Antibody Fv mutations against a bacterial helix-turn-helix domain protein

The target is a bacterial helix-turn-helix domain protein: MKAARLETSPRLQRVLDYLSDGREHSTLDIVVGASVCAVNSCIAELRANGYHITCRREGDVWLYRLVARAEAA

The starting antibody Fv, with its heavy and light chains each numbered sequentially: VH: EVKLLESGGGLVKPGGSLKLSCTASGIIISYYGMSWVRQIPEKRLEWVASIYPDGDTKYPDSVAGRFTISRDNVRNILYLQMSSLRSEDTALYYCARLGTFKYWGQGTLVTVSS VL: DIVMTQAAFSNPVTLGTSASISCRSTKSLLSSSISTFFYWYLQKPGQSPQLLIYQLSIRASGVPNRFSSSGSGTDFTLRISRVEAEDVGVYYCAQNDQGPYTFGGGTKLEIK

Predicted structure:
């Protein structure tokens, strides 16, 4: 399945909005804060739309962060 | 429906203190970052405090050491404790959801005057 | 801190025509074409600010597609096609690409 376009996807827009504080958020934080069920799919689709979202593991949780580019041309 | 309602503004003399409250409904503030943003009576907007979901706080230099943002996660209330107030702190104070500032309250007016 | 500069007034526009509002930053906002923490807000008379645009070019929910935003480096533009009476108010740009959050001084849109 192709990634949904951000402009026509309310769920992707909710996730992008929630991550826009630039801080790390767990999968559960995103489920609750952005009202979405499939966090992994939303992150993959946002990445396919060109957004840089880092991911790291701390214990049993995954933490996601929308990042501003550290370097730009 | 998200609603943010500020209260606690008023007239205070320079050097005084005031504590603002923001009651939130339709949103659990501990899951979001929250901020206070003030508007100088004619037009300028200035960010003055943020609290993140993890409890970390940030302030601009103009208020650092004088203002403290805090929250009561059980009652879902955001606070701004202001001390050592100056005339330049006179403004309409909004609470807003940090990130995109998608949600804003109506504001509470703080007037610092002799 | 990054200073965001806007002219205080736009040129007055006729209803149904296009308007542009400019914003400049004192430092290049680090961005790809995608991840830019840049925002536009509208404050209608007597109301709180409302989010129009985030991530440089993404319209907030409920914002008509006649609003668009673009920019690069230090220069950013909000365009409003087919201006309507309810578009009257003050438009603020803002950034948090490099902290702290800073807002422009606002540009008042006026109708002829």
């Amino acid at each position: 399945m192709k990634a949904a376009r951000l402009e026509t996807s309310p769920r992707l827009q909710r996730v992008l909005d929630y991550l826009s504080d630039g801080r790390e958020h767990s999968t559960l934080d995103i489920v609750v804060g952005a009202s979405v069920c499939a966090v992994n799919s939303c992150i993959a689709e946002l990445r396919a739309n060109g957004y840089h979202i880092t991911c790291r593991r701390e214990g049993d949780v995954w933490l996601y962060r929308l990042v501003a580019r550290a370097e730009a041309a | 429906e998200v609603k943010l309602l500020e209260s606690g503004g008023g007239l205070v003399k320079p050097g005084g203190s005031l504590k603002l409250s923001c009651t939130a409904s339709g949103i659990i503030i501990s899951y979001y970052g929250m901020s206070w943003v003030r508007q100088i009576p004619e037009k300028r907007l200035e960010w003055v405090a943020s609290i993140y979901p993890d409890g970390d706080t940030k302030y601009p230099d103009s208020v650092a050491g004088r203002f403290t943002i805090s929250r009561d996660n059980v009652r879902n209330i955001l606070y701004l404790q202001m001390s050592s107030l100056r005339s330049e702190d006179t403004a309409l104070y909004y609470c807003a959801r940090l990130g995109t500032f998608k949600y804003w309250g109506q504001g509470t007016l703080v007037t610092v005057s002799s | 801190d990054i200073v965001m500069t806007q002219a205080a007034f736009s040129n007055p526009v006729t209803l149904g025509t296009s308007a542009s509002i400019s914003c400049r930053s004192t430092k290049s906002l680090l961005s790809s074409s995608i991840s830019t923490f840049f925002y536009w807000y509208l404050q209608k008379p007597g109301q709180s600010p409302q989010l129009l645009i985030y991530q440089l070019s993404i319209r907030a929910s409920g914002v008509p597609n006649r609003f668009s935003s673009s920019g690069s480096g230090t220069d950013f533009t909000l365009r409003i096609s087919r201006v309507e009476a309810e578009d009257v108010g003050v438009y603020y740009c803002a950034q948090n690409d490099q902290g702290p959050y800073t807002f422009g001084g606002g540009t008042k849109l006026e109708i002829k």

All structures and binding effects described here are predicted by computation, and none is measured in a laboratory.

1. Problem: How does light S35→N/Y54→F compare with the starting design? Solution: Predicted binding is greatly improved, making this design the incumbent, the base for further mutations. In CDR-L1, light S35 only grazes the target, whereas asparagine hydrogen-bonds to the backbone of target H52 and V67 and rests against Y51, H52 and L66. Light framework position 54 loses its hydrogen bond to the target Q13 backbone, keeps touching L16 and adds D17. The asparagine's bonds plausibly help, but either mutation could contribute.

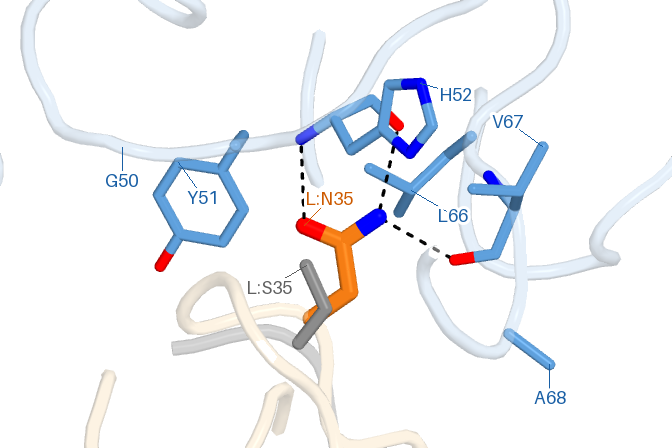
Light S35→N is shown by target Y51, H52, L66 and V67, with the old side chain gray, the new one orange and target residues blue. Here and below, any dashes link polar atoms that lie close in one sampled model; the text goes by what most predictions agree on, which may be fewer bonds.

2. Problem: What does light I34→E/N35→I do in CDR-L1? Solution: The modelled interaction gets much weaker, so the incumbent stays. Light I34 lies against target G50 and Y51, while glutamate meets R69 instead. Isoleucine at light 35 cannot form asparagine's side-chain hydrogen bonds and holds no lasting contact. A new hydrogen bond from light Q55 to target S20 does not compensate.

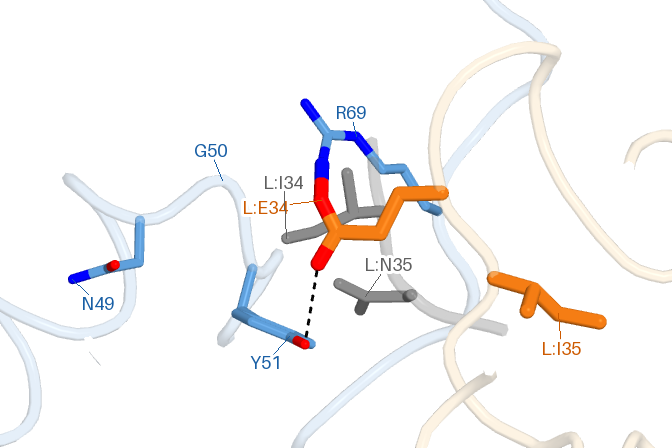
Light I34→E/N35→I appears with target G50, Y51 and R69, the old binder overlaid on the new pose.

3. Problem: How does light S33→L/F37→V fare? Solution: It brings a large predicted loss. The ring of light F37, in CDR-L1, spans target S20, G22, L66, V67 and A68. Valine, probably too short, loses that patch. Light S33 only brushes target G50 and H52, and leucine finds no stable partner.

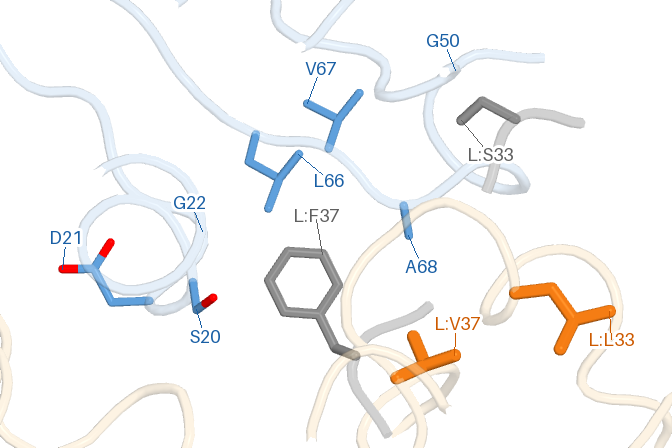
Light S33→L/F37→V is drawn with target S20, G22, G50 and L66 to A68.

4. Problem: What follows from heavy K102→Q/light F37→H? Solution: Predicted binding is sharply reduced. Heavy 102, in CDR-H3, hardly reaches target D17 in either form. Histidine at light 37 retains only target L66, suggesting that a smaller, more polar ring covers this surface poorly.

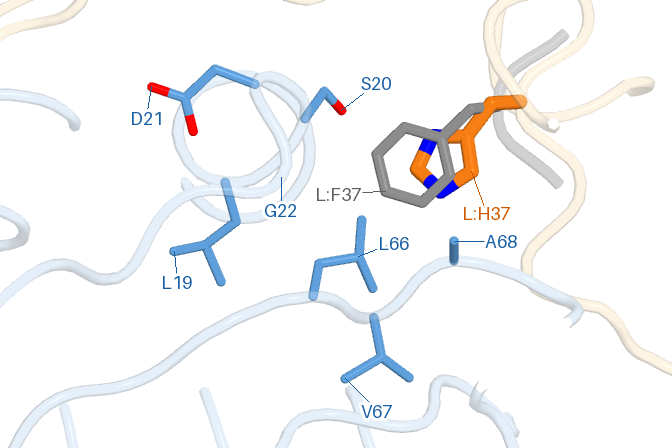
Light F37→H is shown beside target S20, G22 and L66 to A68.

5. Problem: What is the effect of heavy R97→K/light F37→Y? Solution: The pair is predicted to diminish binding greatly. Lysine preserves the CDR-H3 salt bridge to target D17. Tyrosine keeps target S20 and L66 and hydrogen-bonds to the L66 backbone, but gives up G22, V67 and A68. The salt bridge from heavy D54 to target R23 also disappears, so even conservative mutations can disturb contacts elsewhere.

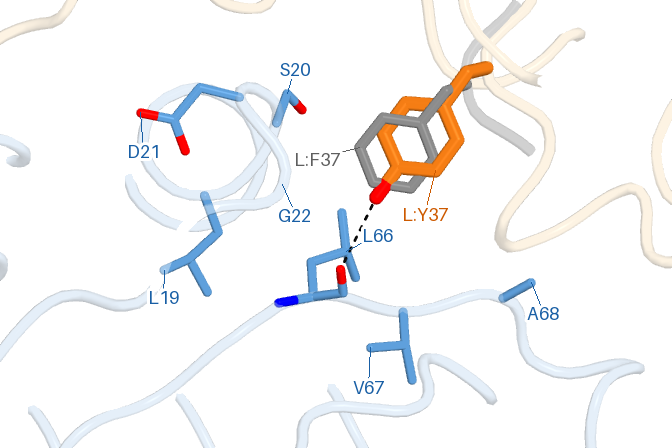
Light F37→Y appears with target S20, G22 and L66 to A68.

6. Problem: How does light S31→V/F37→E compare with the incumbent? Solution: Its modelled interaction is far weaker. Light 31, in CDR-L1, loses most of its contact with target R69, and glutamate at light 37 merely skims target S20. A charged group probably suits the largely nonpolar patch around target L66 poorly.

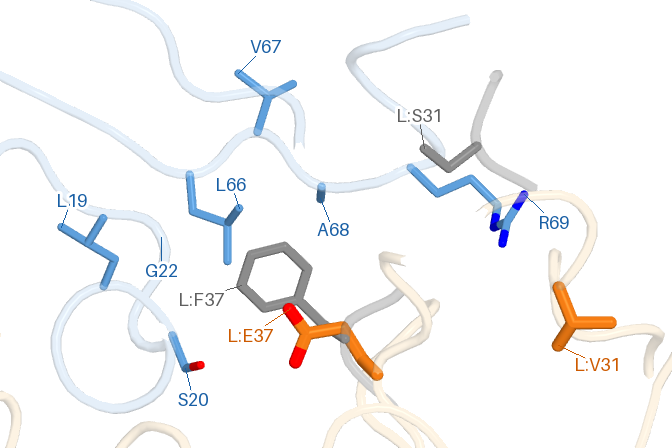
Light S31→V/F37→E is drawn with target S20 and L66 to R69.

7. Problem: What happens with heavy D54→N/light F37→Y? Solution: A large predicted loss results. Asparagine removes the charge that heavy D54, in CDR-H2, pairs with target R23, and tyrosine adds a hydroxyl to the well-packed light F37 ring. This design cannot be placed reliably on the target, so its contacts are unknown.

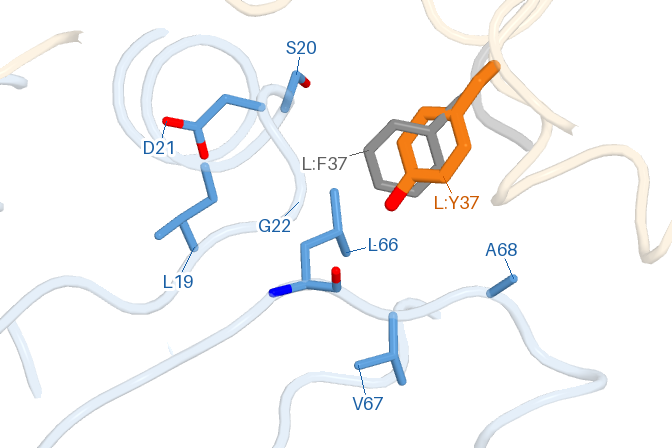
Target S20, G22 and L66 to A68 are shown with light F37→Y.

8. Problem: What does light L30→G/F37→N do? Solution: Predicted binding is reduced. Light 30, in CDR-L1, stays at the fringe of target R69, while the small, polar asparagine holds none of the ring's contacts. The contacts do not explain why this loss is milder than with the preceding replacements of light F37.

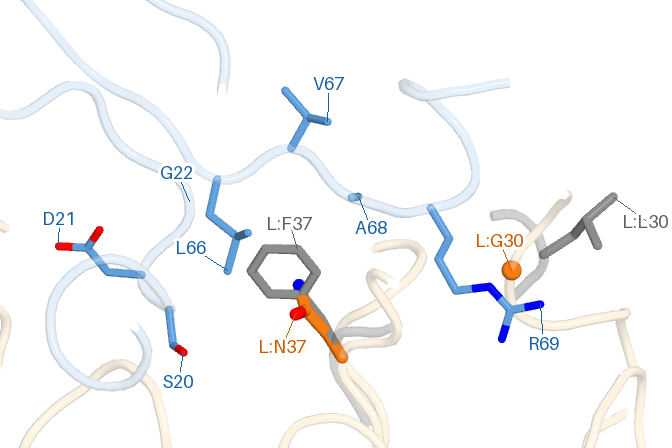
Light L30→G/F37→N appears beside target S20, G22 and L66 to R69.

9. Problem: How does light S31→W/F37→E fare? Solution: The modelled interaction weakens greatly. Despite its bulk, tryptophan loses serine's contact with target R69, and glutamate only brushes target S20 and L66. Light N35 also loses its bond to target H52 and its packing against L66, suggesting that the disturbance spreads along CDR-L1.

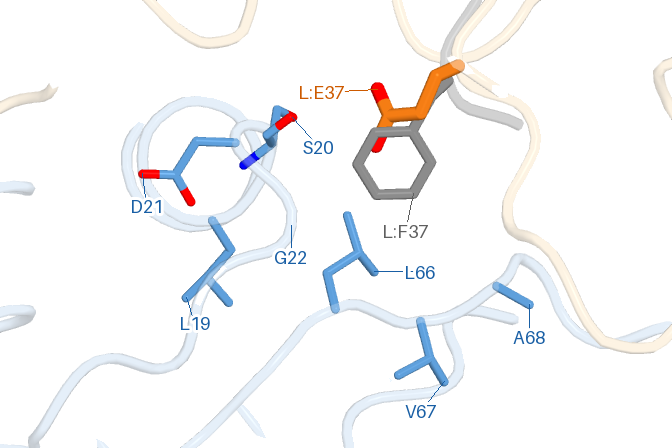
Light F37→E is shown with target S20, G22 and L66 to A68.

10. Problem: What comes of light F37→Y/I58→Y? Solution: Predicted binding falls steeply. In the incumbent, light I58 of CDR-L2 sits against target L6 and Q13, and light F37 covers the patch around target L66. Both mutations add bulk and a hydroxyl, but without a dependable model of this complex, crowding is only a guess.

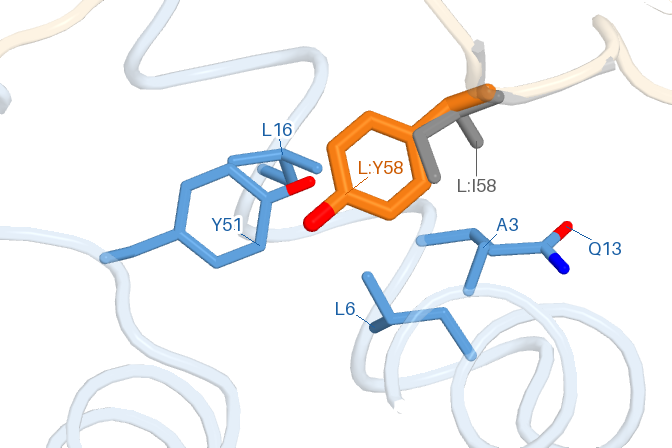
Light I58→Y is drawn with target L6, Q13 and L16, the variant overlaid on the earlier design's pose.

11. Problem: What is the effect of light S31→N/F37→L? Solution: It gives a large predicted loss. Asparagine lets go of target R69, and leucine keeps only target A68 among the ring's partners. Hydrophobicity alone seems insufficient at light 37, although the other mutation may share the blame.

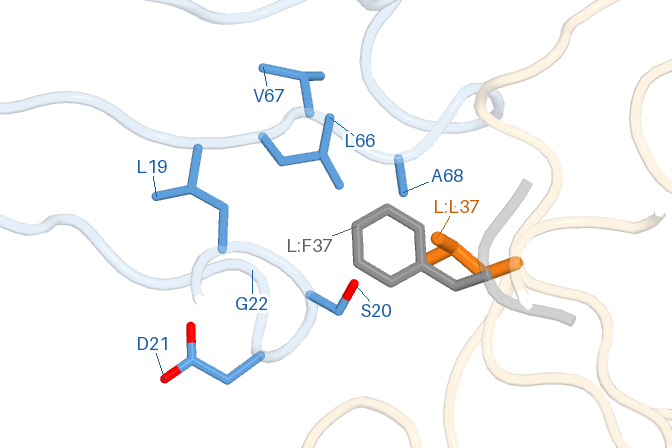
Light F37→L appears with target S20, G22 and L66 to A68.

12. Problem: What does light P100→S do in CDR-L3? Solution: It is predicted to boost binding, and this design becomes the incumbent. Neither proline nor serine stays in contact with the target. However, light S31 gains hydrogen bonds to the backbone of target V67 and A68 and packs against A68. The effect appears indirect, perhaps because replacing the rigid proline lets neighboring loops settle differently.

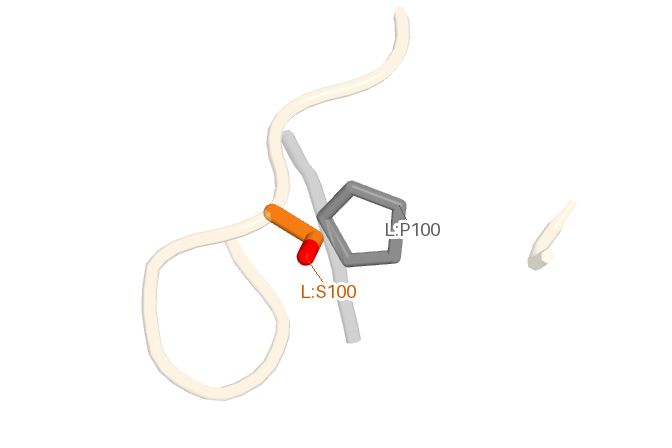
Light P100→S is shown with no target residue near enough to draw.

13. Problem: How does heavy D56→G/light S33→E compare with the incumbent? Solution: The modelled interaction gets much weaker. Glycine removes a CDR-H2 salt bridge to target R23, and glutamate loses serine's hydrogen bond to the target G50 backbone. The antibody shifts, breaking the bonds from light S31 to target V67 and A68 and from the light S28 backbone to target R69.

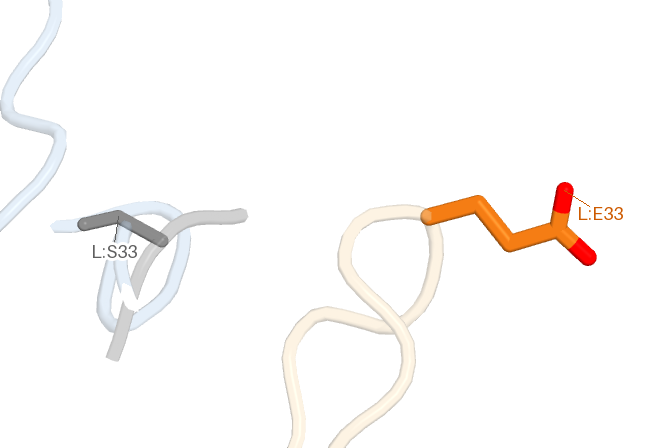
Light S33→E appears with the old binder overlaid on the new pose and no target residue within drawing range.

14. Problem: What happens with light L29→W/I34→N? Solution: Predicted binding is greatly reduced. Light L29, in CDR-L1, scarcely meets target R69, and tryptophan makes no lasting contact. Asparagine loses isoleucine's packing against target G50 and Y51, which may need a nonpolar partner. The bonds from light S28 and S31 to the target are lost too.

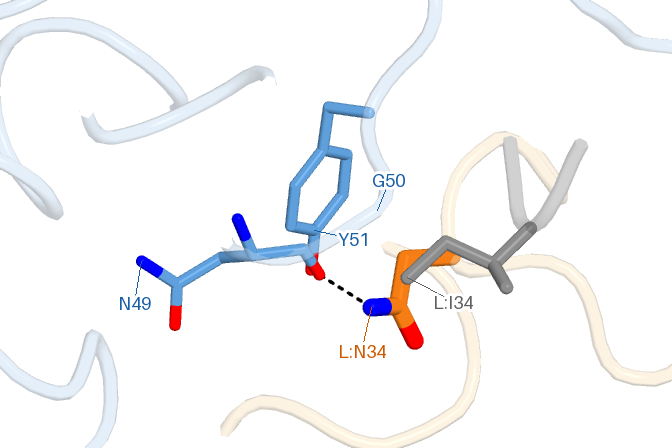
Light I34→N is drawn beside target N49, G50 and Y51.

15. Problem: What follows from light K27→L/S32→R in CDR-L1? Solution: Predicted binding is essentially unchanged, and the incumbent stays. Light 27 remains marginal to target R69. Light S32 hydrogen-bonds to target H52 and lies against H52 and V67, whereas arginine only grazes H52. Light S28 also loses its bond to target R69. The contacts do not explain why these losses are tolerated.

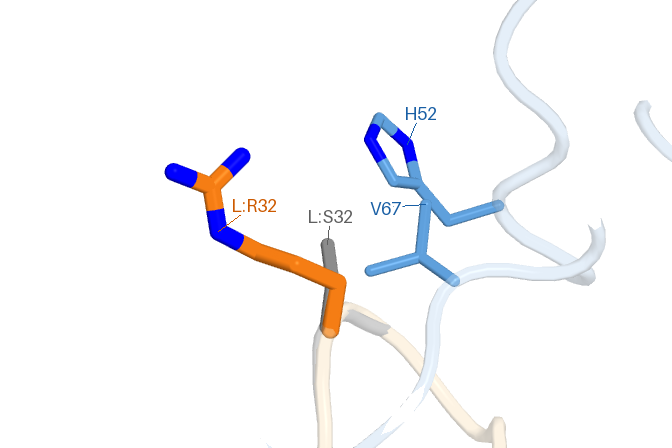
Light S32→R is shown with target H52 and V67.

16. Problem: How does light N35→L fare? Solution: This mutation alone causes a large predicted loss. Leucine resembles asparagine in size and touches target V67, but lacks the amide that bonds to the H52 and V67 backbone. The antibody shifts, and light S28 and S31 lose their bonds to the target, suggesting that asparagine anchors the loop.

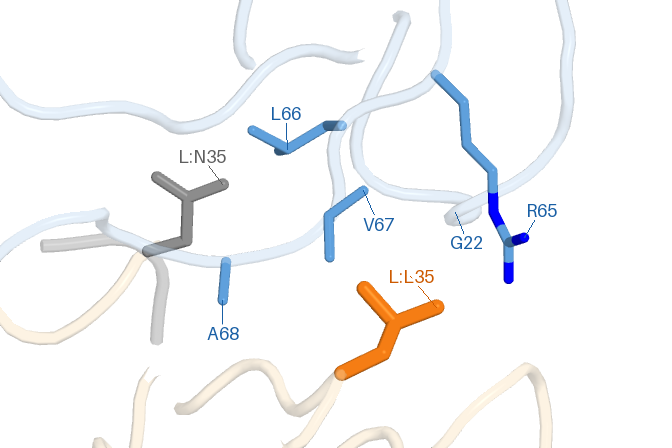
Light N35→L appears with target G22 and R65 to A68, the old binder overlaid on the new pose.

17. Problem: What does heavy F101→L do in CDR-H3? Solution: The modelled interaction stays about the same, so the mutation is not kept. Neither side chain has a lasting target contact, which probably explains why the ring is dispensable here.

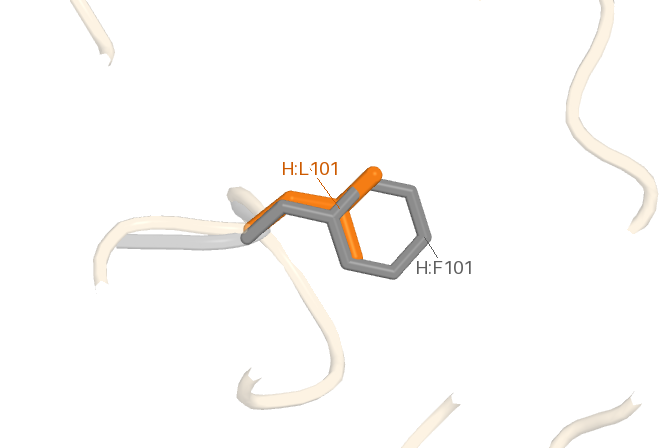
Heavy F101→L is shown with no target residue close enough to include.

18. Problem: What is the effect of heavy P53→Q/light Y101→W? Solution: There is a predicted gain, and this design becomes the incumbent. In CDR-H2, glutamine just reaches target Y18, H25 and D29, where proline has no stable contact. Light 101, in CDR-L3, holds no contact in either form. Elsewhere, light Q55 trades packing against target Y51 and L66 for a hydrogen bond to S20, light N96 bonds to the target S20 backbone, and heavy D56 adds packing against target R23. The benefit looks indirect and cannot be assigned to either mutation.

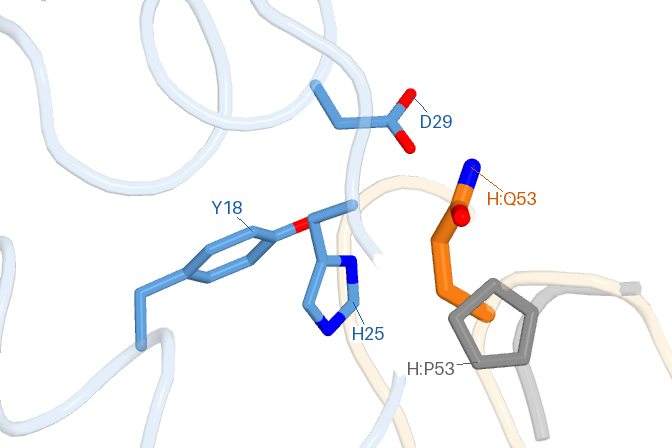
Heavy P53→Q is drawn with target Y18, H25 and D29.

The best design overall carries heavy P53→Q and light S35→N/Y54→F/P100→S/Y101→W, and its predicted binding is far stronger than at the start: VH: EVKLLESGGGLVKPGGSLKLSCTASGIIISYYGMSWVRQIPEKRLEWVASIYQDGDTKYPDSVAGRFTISRDNVRNILYLQMSSLRSEDTALYYCARLGTFKYWGQGTLVTVSS VL: DIVMTQAAFSNPVTLGTSASISCRSTKSLLSSSINTFFYWYLQKPGQSPQLLIFQLSIRASGVPNRFSSSGSGTDFTLRISRVEAEDVGVYYCAQNDQGSWTFGGGTKLEIK

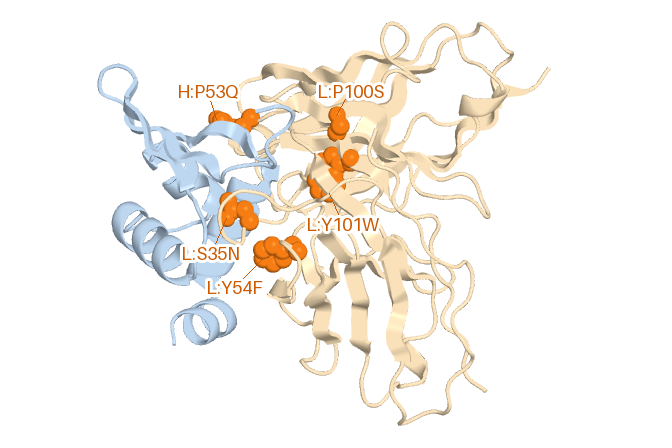
The whole final complex is shown with the target pale blue, the binder pale orange and side chains that differ from the start as orange spheres.

Against this target, the predictions favor a CDR-L1 that combines backbone hydrogen bonds with nonpolar packing. The clearest preference is asparagine at light 35, bonding to target H52 and V67. Small polar serines at light 31 and 33 bond to further target backbone, isoleucine at light 34 covers target G50 and Y51, and phenylalanine at light 37 spans target S20, G22 and L66 to A68. Every design replacing these serines, the isoleucine or the phenylalanine shows a predicted loss, though each carries a second mutation.

Around that loop, the favored design keeps acidic heavy D54 and D56 against target R23, basic heavy R97 against target D17, and nonpolar light F54 and I58 against the helical surface bearing target L6, Q13 and L16. Replacing a loop proline outside the main contacts can help, as at light 100. The predictions favor avoiding aliphatic residues at light 35, polar ones at light 34, smaller or more polar replacements for light F37, and loss of the acidic partners of target R23.